# Side-chain substitutions in a nanobody against a bacterial response regulatory domain

The target was a bacterial response regulatory domain-containing protein.

Target sequence: MLAAHDNARGKIGMGRKRILCVEDNDSNMRLVSRIVEGEKHEFLGATDGLTALALVRREQPDLILLDINIPGLNGLDLARRLKTDAGLASIPVIATTANVLLGDRERCLEAGCDEYLPKPLDIRELQSILRSYLGHPAKT

Starting nanobody, numbered sequentially rather than by an antibody scheme: QLQLVESGGGLVQAGGSMRLSCAASRNIEDLVMGWHRQAPGKQRELVAKIYDDLTDYADSVKGRFTISRDNTKNTVYLQMNSLKVEDTAVYYCAALDVPLNRDYWGQGTQVTVSS

A model of the two together, with the target as the first chain:
Amino acid sequence: MLAAHDNARGKIGMGRKRILCVEDNDSNMRLVSRIVEGEKHEFLGATDGLTALALVRREQPDLILLDINIPGLNGLDLARRLKTDAGLASIPVIATTANVLLGDRERCLEAGCDEYLPKPLDIRELQSILRSYLGHPAKT
Amino acid sequence: QLQLVESGGGLVQAGGSMRLSCAASRNIEDLVMGWHRQAPGKQRELVAKIYDDLTDYADSVKGRFTISRDNTKNTVYLQMNSLKVEDTAVYYCAALDVPLNRDYWGQGTQVTVSS
């Protein structure tokens, strides 16, 4: 077996991803930030849909956690817009909502969301989803 | 490094209309643009914002105010209809550079609605 050559600096950075959380609740935002940073990823936050879309286009995050009940632009409409834009459609969108009983899961899937997490967020479930989509963080 | 200059303010009678303009010194296509206002003795509040083809409005102005933009002229507009005395304020154009979390503000234009 050949040892990996140290000119693979990009490989060391490949474990660290950029995650956008779109959430207007301060406590939820802080919880997600701690989990994302604990997984050794970079955290980005937006508290409304217009700001979120601008940030996605500029920063090209590797994954988006999207509260579908954010103020301004409807979260489902944001998801649809992301998935119909060829430059953004490959970014995983993980929807969060408190309204499971109102058919929100079906609406999220129709909008193109890749996954659905009910609130209150389960820390281990969120960690599991991040690892599933992004792999394990780099050791450094 | 972004300059914003408002124009179009002045005195108008209640029920009247007025259009504000905000000229930017460079391209604004990738910025979240907006209008804020500050009435005497009150905190500055968001009136409307626009990004791409998407808009959002304060509840107090929905149905009466329309934000729009012309990217070829680097200009944002606020059309204000059915004006009320309560709309009296200094109106500020603002730009948010989202990646830098940095705001740019104009100097403001006075709108006075008389009864």

All structures and binding effects described here were computed, not measured.

(1) Tryptophan in place of Tyr51, in the binder's CDR2 loop, was expected to reduce affinity sharply relative to the starting design, which served as the reference. The tyrosine had rested against the target's helical residues Leu50, Leu53, Ala54 and Arg57. The mutant could not be placed reliably on the target, perhaps because the indole was too large for this patch.

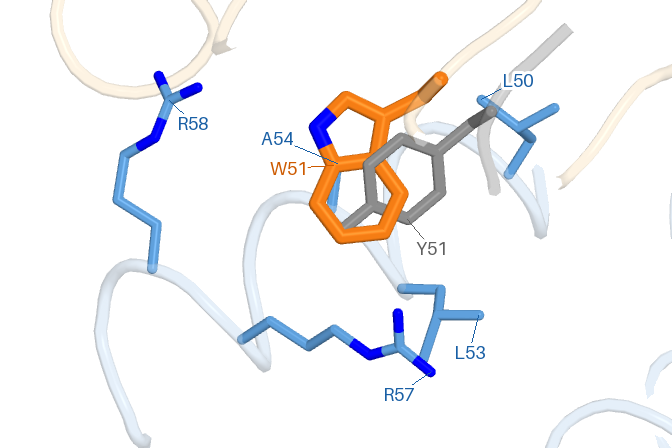
Tryptophan in place of binder Tyr51 near target Leu50, Leu53, Ala54 and Arg57, with the old side chain gray, the new one orange and target residues blue. Here and below, any dashes link polar atoms that lie close in one sampled model; the description keeps to bonds found in a majority of the models.

(2) Phenylalanine in place of Leu54, also in CDR2, was expected to hurt. The leucine had touched target Leu50, Leu73 and Arg81, whereas the mutant's binding mode was uncertain. A rigid, larger ring may have fitted less well than a branched aliphatic chain.

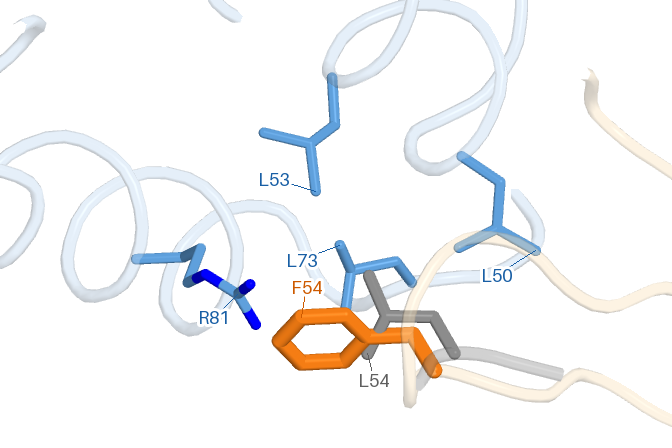
Phenylalanine in place of binder Leu54, with target Leu50, Leu53, Leu73 and Arg81.

(3) Alanine in place of binder Tyr51, together with glutamate in place of Asp52, was expected to reduce affinity. In the reference, Tyr51 covered the target helix and Asp52 formed salt bridges with target Arg57 and Arg81. No dependable complex emerged for the mutant. Loss of the ring was a plausible cause, although this pair alone could not establish it.

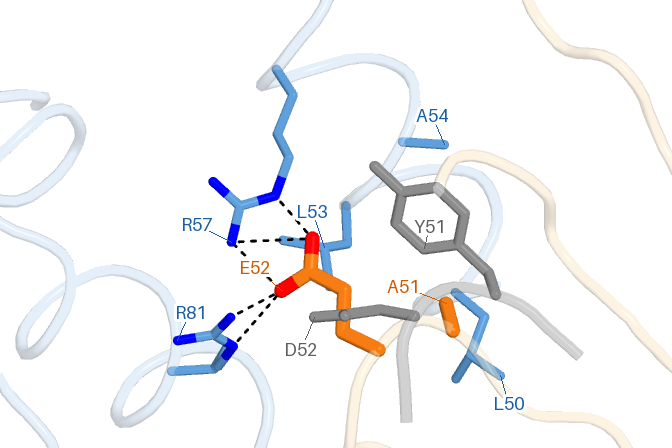
Alanine and glutamate in place of binder Tyr51 and Asp52, with target Leu50, Leu53, Ala54, Arg57 and Arg81.

(4) With tryptophan in place of the binder's Asp52, affinity was expected to fall. The mutation removed the charge that had paired with target Arg57 and Arg81, which probably accounted for the loss, but the modelled arrangement was too doubtful to reveal new contacts.

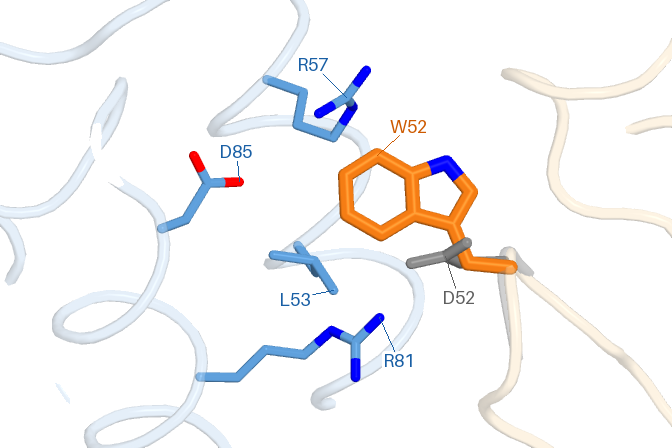
Tryptophan in place of binder Asp52, with target Leu53, Arg57, Arg81 and Asp85.

(5) Arginine in place of binder Tyr51 was expected to hurt severely. The mutant had no well-defined position on the target. A positive side chain presumably made a poor substitute for a ring on a largely nonpolar patch bordered by the target's own Arg57.

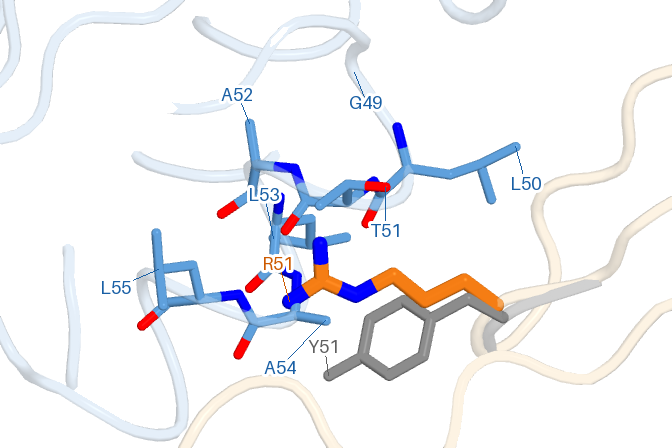
Arginine in place of binder Tyr51, laid onto the reference pose near target Leu50, Leu53 and Ala54.

(6) Valine in place of Lys49 and isoleucine in place of Asp56, both in CDR2, were expected to reduce affinity greatly. Lys49 had formed a salt bridge with target Asp48 and lain against Leu50, while Asp56 only grazed target Leu50 and Gly72. The mutant gave no trustworthy complex. The missing salt bridge seemed the likelier cause, but neither mutation was tested alone.

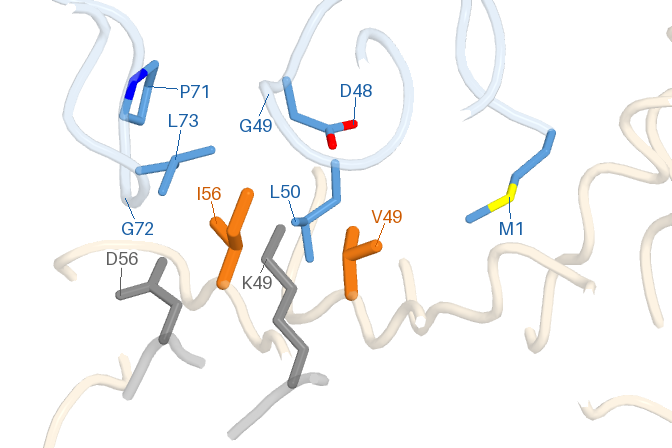
Valine and isoleucine in place of binder Lys49 and Asp56, with target Asp48, Leu50 and Gly72.

(7) Histidine in place of binder Tyr51 was expected to hurt badly, and it left the binding mode unresolved. Although aromatic, imidazole is smaller and more polar than a benzene ring, and it may have covered target Leu50, Leu53 and Ala54 poorly.

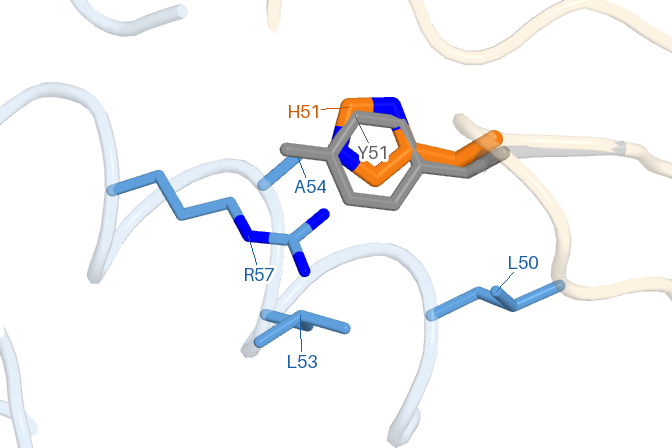
Histidine in place of binder Tyr51, with target Leu50, Leu53, Ala54 and Arg57.

(8) Glycine in place of Asp53 in CDR2 was expected to leave affinity about unchanged, and the reference stood. The salt bridge from Asp53 to target Arg81 disappeared, but the backbone of binder Asp52 gained a hydrogen bond to the same arginine, possibly offsetting the loss.

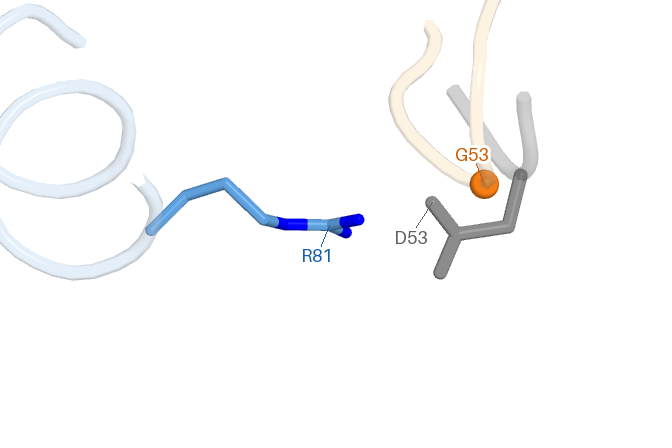
Glycine in place of binder Asp53, with target Arg81.

(9) Glutamate in place of binder Asp52, this time alone, was expected to enhance affinity, and the mutant became the reference. It kept the salt bridges to target Arg57 and Arg81 and also settled against Arg57, presumably through the reach of its extra methylene group. This result pointed to the alanine as the liability in mutant 3.

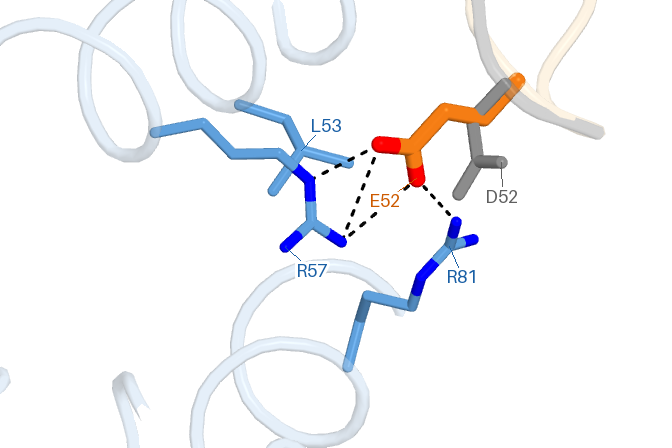
Glutamate in place of binder Asp52, with target Leu53, Arg57 and Arg81.

(10) Tyrosine in place of the new Glu52, with aspartate in place of Pro99 in CDR3, was expected to hurt. Tyr52 lost both salt bridges and scarcely reached target Arg57, and Asp99 only brushed target Arg58, where the proline had rested. Binder Leu96 gained contact with target Thr51, and binder Val98 exchanged target Ala54 for Arg58. The lost charge pairing may have outweighed these gains, though the two mutations were not separated.

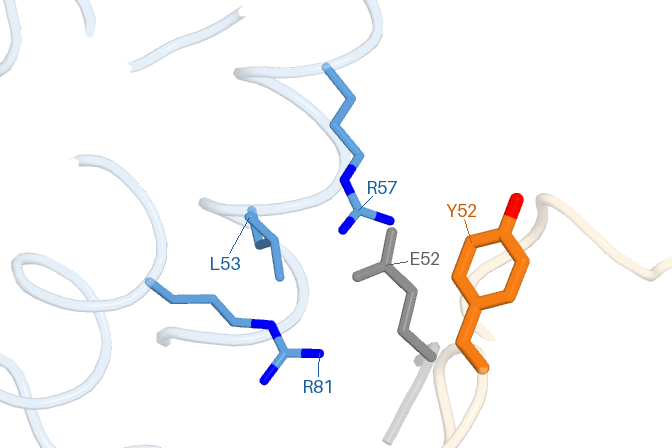
Tyrosine in place of binder Glu52, with target Leu53, Arg57 and Arg81.

(11) For glutamine in place of binder Leu54, a large reduction in affinity was expected. The reference leucine lay against target Leu50, but the mutant could not be positioned with confidence. A polar amide probably suited this hydrophobic contact poorly.

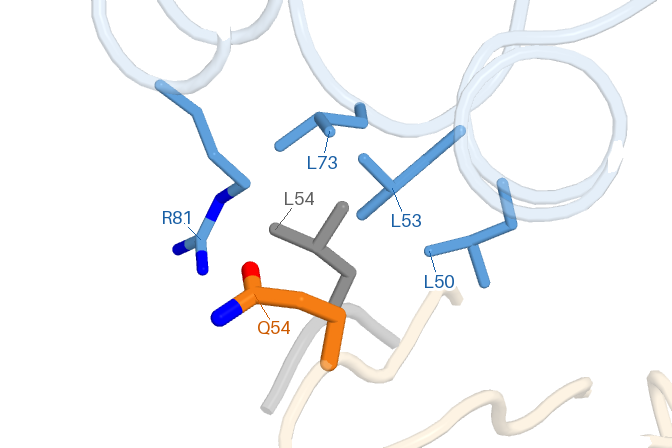
Glutamine in place of binder Leu54, with target Leu50, Leu53, Leu73 and Arg81.

(12) Valine in place of binder Leu54, with lysine in place of Asp97 in CDR3, was expected to be roughly neutral, and neither was kept. Valine touched target Leu73 as well as Leu50, while lysine gave up a salt bridge to target Arg58. Binder Val32 and Pro99 gained contacts with target Leu50 and Glu59, respectively. Either both mutations were tolerated or their effects cancelled.

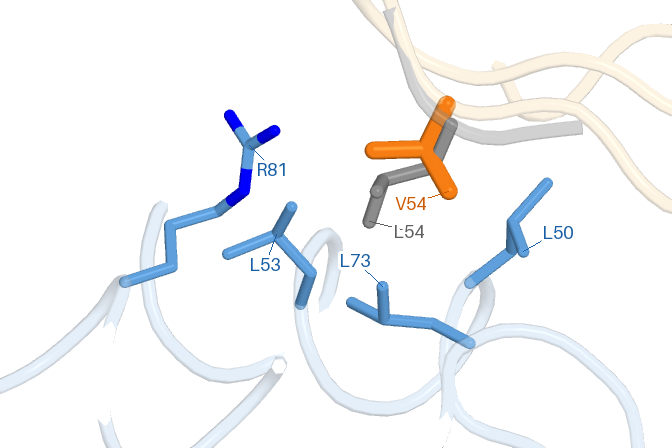
Valine in place of binder Leu54, with target Leu50, Leu53, Leu73 and Arg81.

(13) Threonine in place of binder Tyr51 and isoleucine in place of Asp97 were expected to reduce affinity steeply. Both the ring on the target helix and the charge paired with target Arg58 were removed, and no reliable complex resulted. Earlier mutants made the ring the stronger suspect.

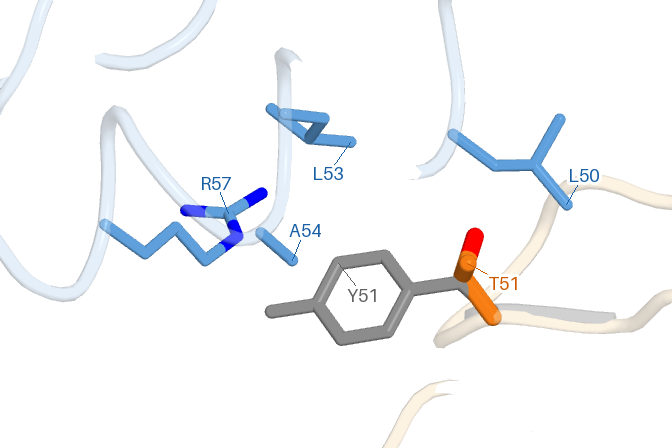
Threonine in place of binder Tyr51, laid onto the reference pose near target Leu50, Leu53, Ala54 and Arg57.

(14) Phenylalanine in place of binder Tyr51, with threonine in place of Asp103 in CDR3, was expected to help, and both entered the reference. Phe51 retained the contacts with target Leu50, Leu53, Ala54 and Arg57, although binder Glu52 lay less closely against Arg57. Position 103 had no persistent target contact before or after. A ring without a hydroxyl may have suited the nonpolar patch better, but the gain could be assigned only to the pair.

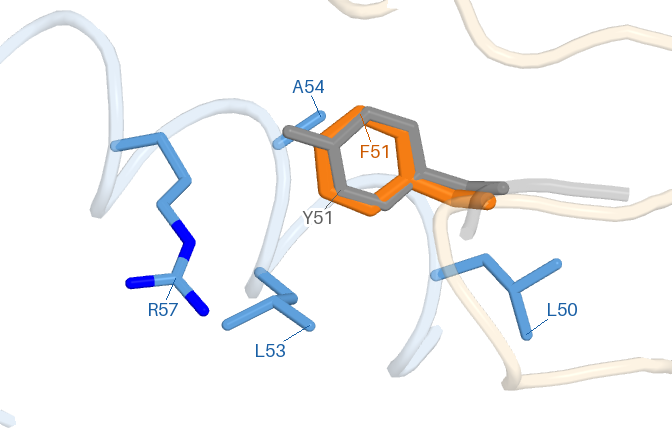
Phenylalanine in place of binder Tyr51, with target Leu50, Leu53, Ala54 and Arg57.

(15) Aspartate in place of binder Glu52, a return to the starting residue, was expected to reduce affinity. Both acids formed salt bridges with target Arg57 and Arg81, so the contacts did not explain the difference. Taken with mutant 9, the result suggested that the longer chain met the arginines with better geometry.

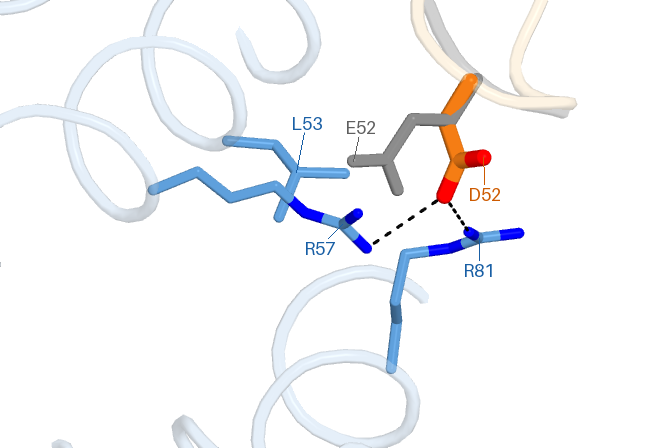
Aspartate in place of binder Glu52, with target Leu53, Arg57 and Arg81.

(16) Glycine in place of binder Pro99 was expected to enhance affinity and was carried forward. The proline had leaned on target Arg58, which glycine hardly reached. Binder Asp30 and Asp97 also lost their salt bridges to that arginine, and binder Val98 lost contact with target Thr51. These changes, all losses, left the improvement unexplained.

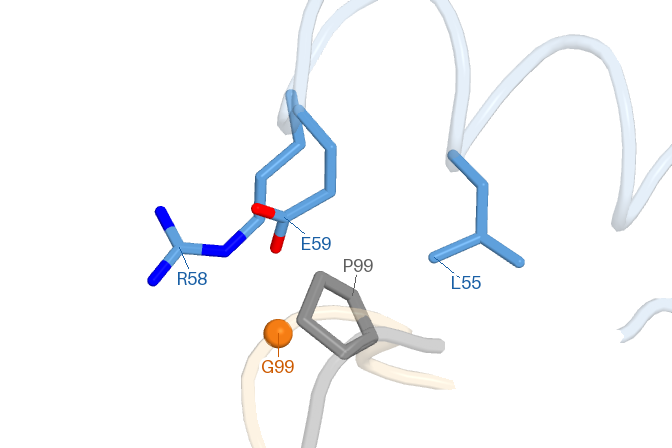
Glycine in place of binder Pro99, with target Leu55, Arg58 and Glu59.

(17) Glutamine in place of binder Asp53, with aspartate in place of Gly99, was expected to hurt greatly. At position 53, the salt bridge to target Arg81 became a hydrogen bond. Asp99 lay against target Arg58 and formed a salt bridge with it, but also approached the like charge of target Glu59. That repulsion, the lost charge at 53, or both may have been responsible.

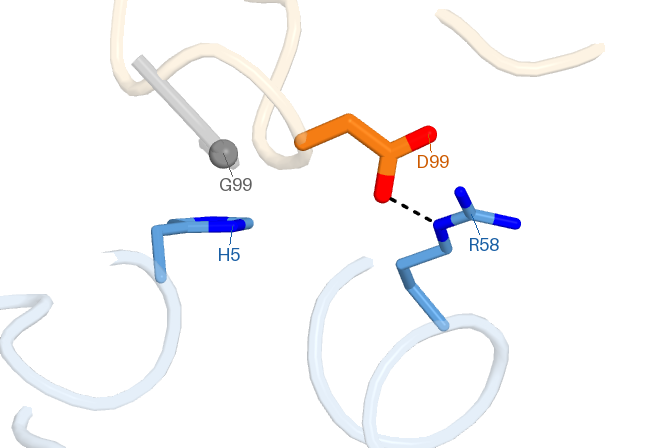
Aspartate in place of binder Gly99, with target His5 and Arg58.

Mutant 16 was the best design overall, carrying Phe51, Glu52, Gly99 and Thr103. Its interface was modelled with confidence, and it was predicted to bind far better than the start.

Final sequence: QLQLVESGGGLVQAGGSMRLSCAASRNIEDLVMGWHRQAPGKQRELVAKIFEDLTDYADSVKGRFTISRDNTKNTVYLQMNSLKVEDTAVYYCAALDVGLNRTYWGQGTQVTVSS

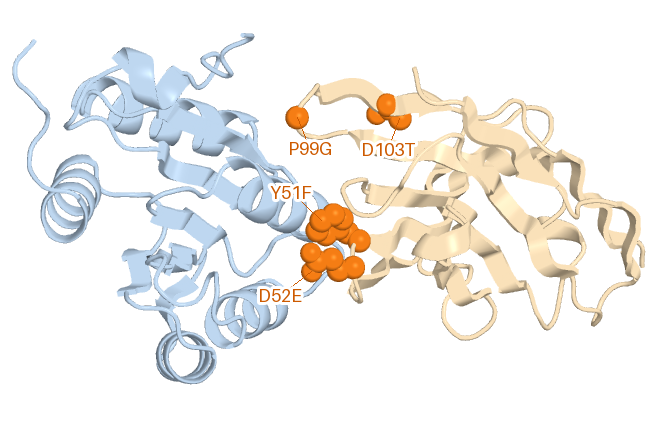
The final complex, with the target pale blue, the binder pale orange and the side chains that differ from the start as orange spheres.

The predictions favored an interface carried by CDR2, with nonpolar side chains on the target helix and complementary charges around them. Binder position 51 did best with a six-membered aromatic ring over target Leu50, Leu53, Ala54 and Arg57, and position 54 with a branched aliphatic residue. Glutamate was preferred at 52, pairing with target Arg57 and Arg81. Binder Lys49, opposite target Asp48, appeared worth keeping, whereas Asp53 could give way to glycine. In CDR3, Leu96 rested on target Thr51 and Val98 on target Ala54 and Leu55, and glycine was favored over proline at 99.

The predictions argued against tryptophan, histidine or arginine at binder position 51, tryptophan at 52, and phenylalanine or glutamine at 54. On the weaker evidence of paired mutations, they also disfavored small residues at 51, tyrosine at 52 and aspartate at 99.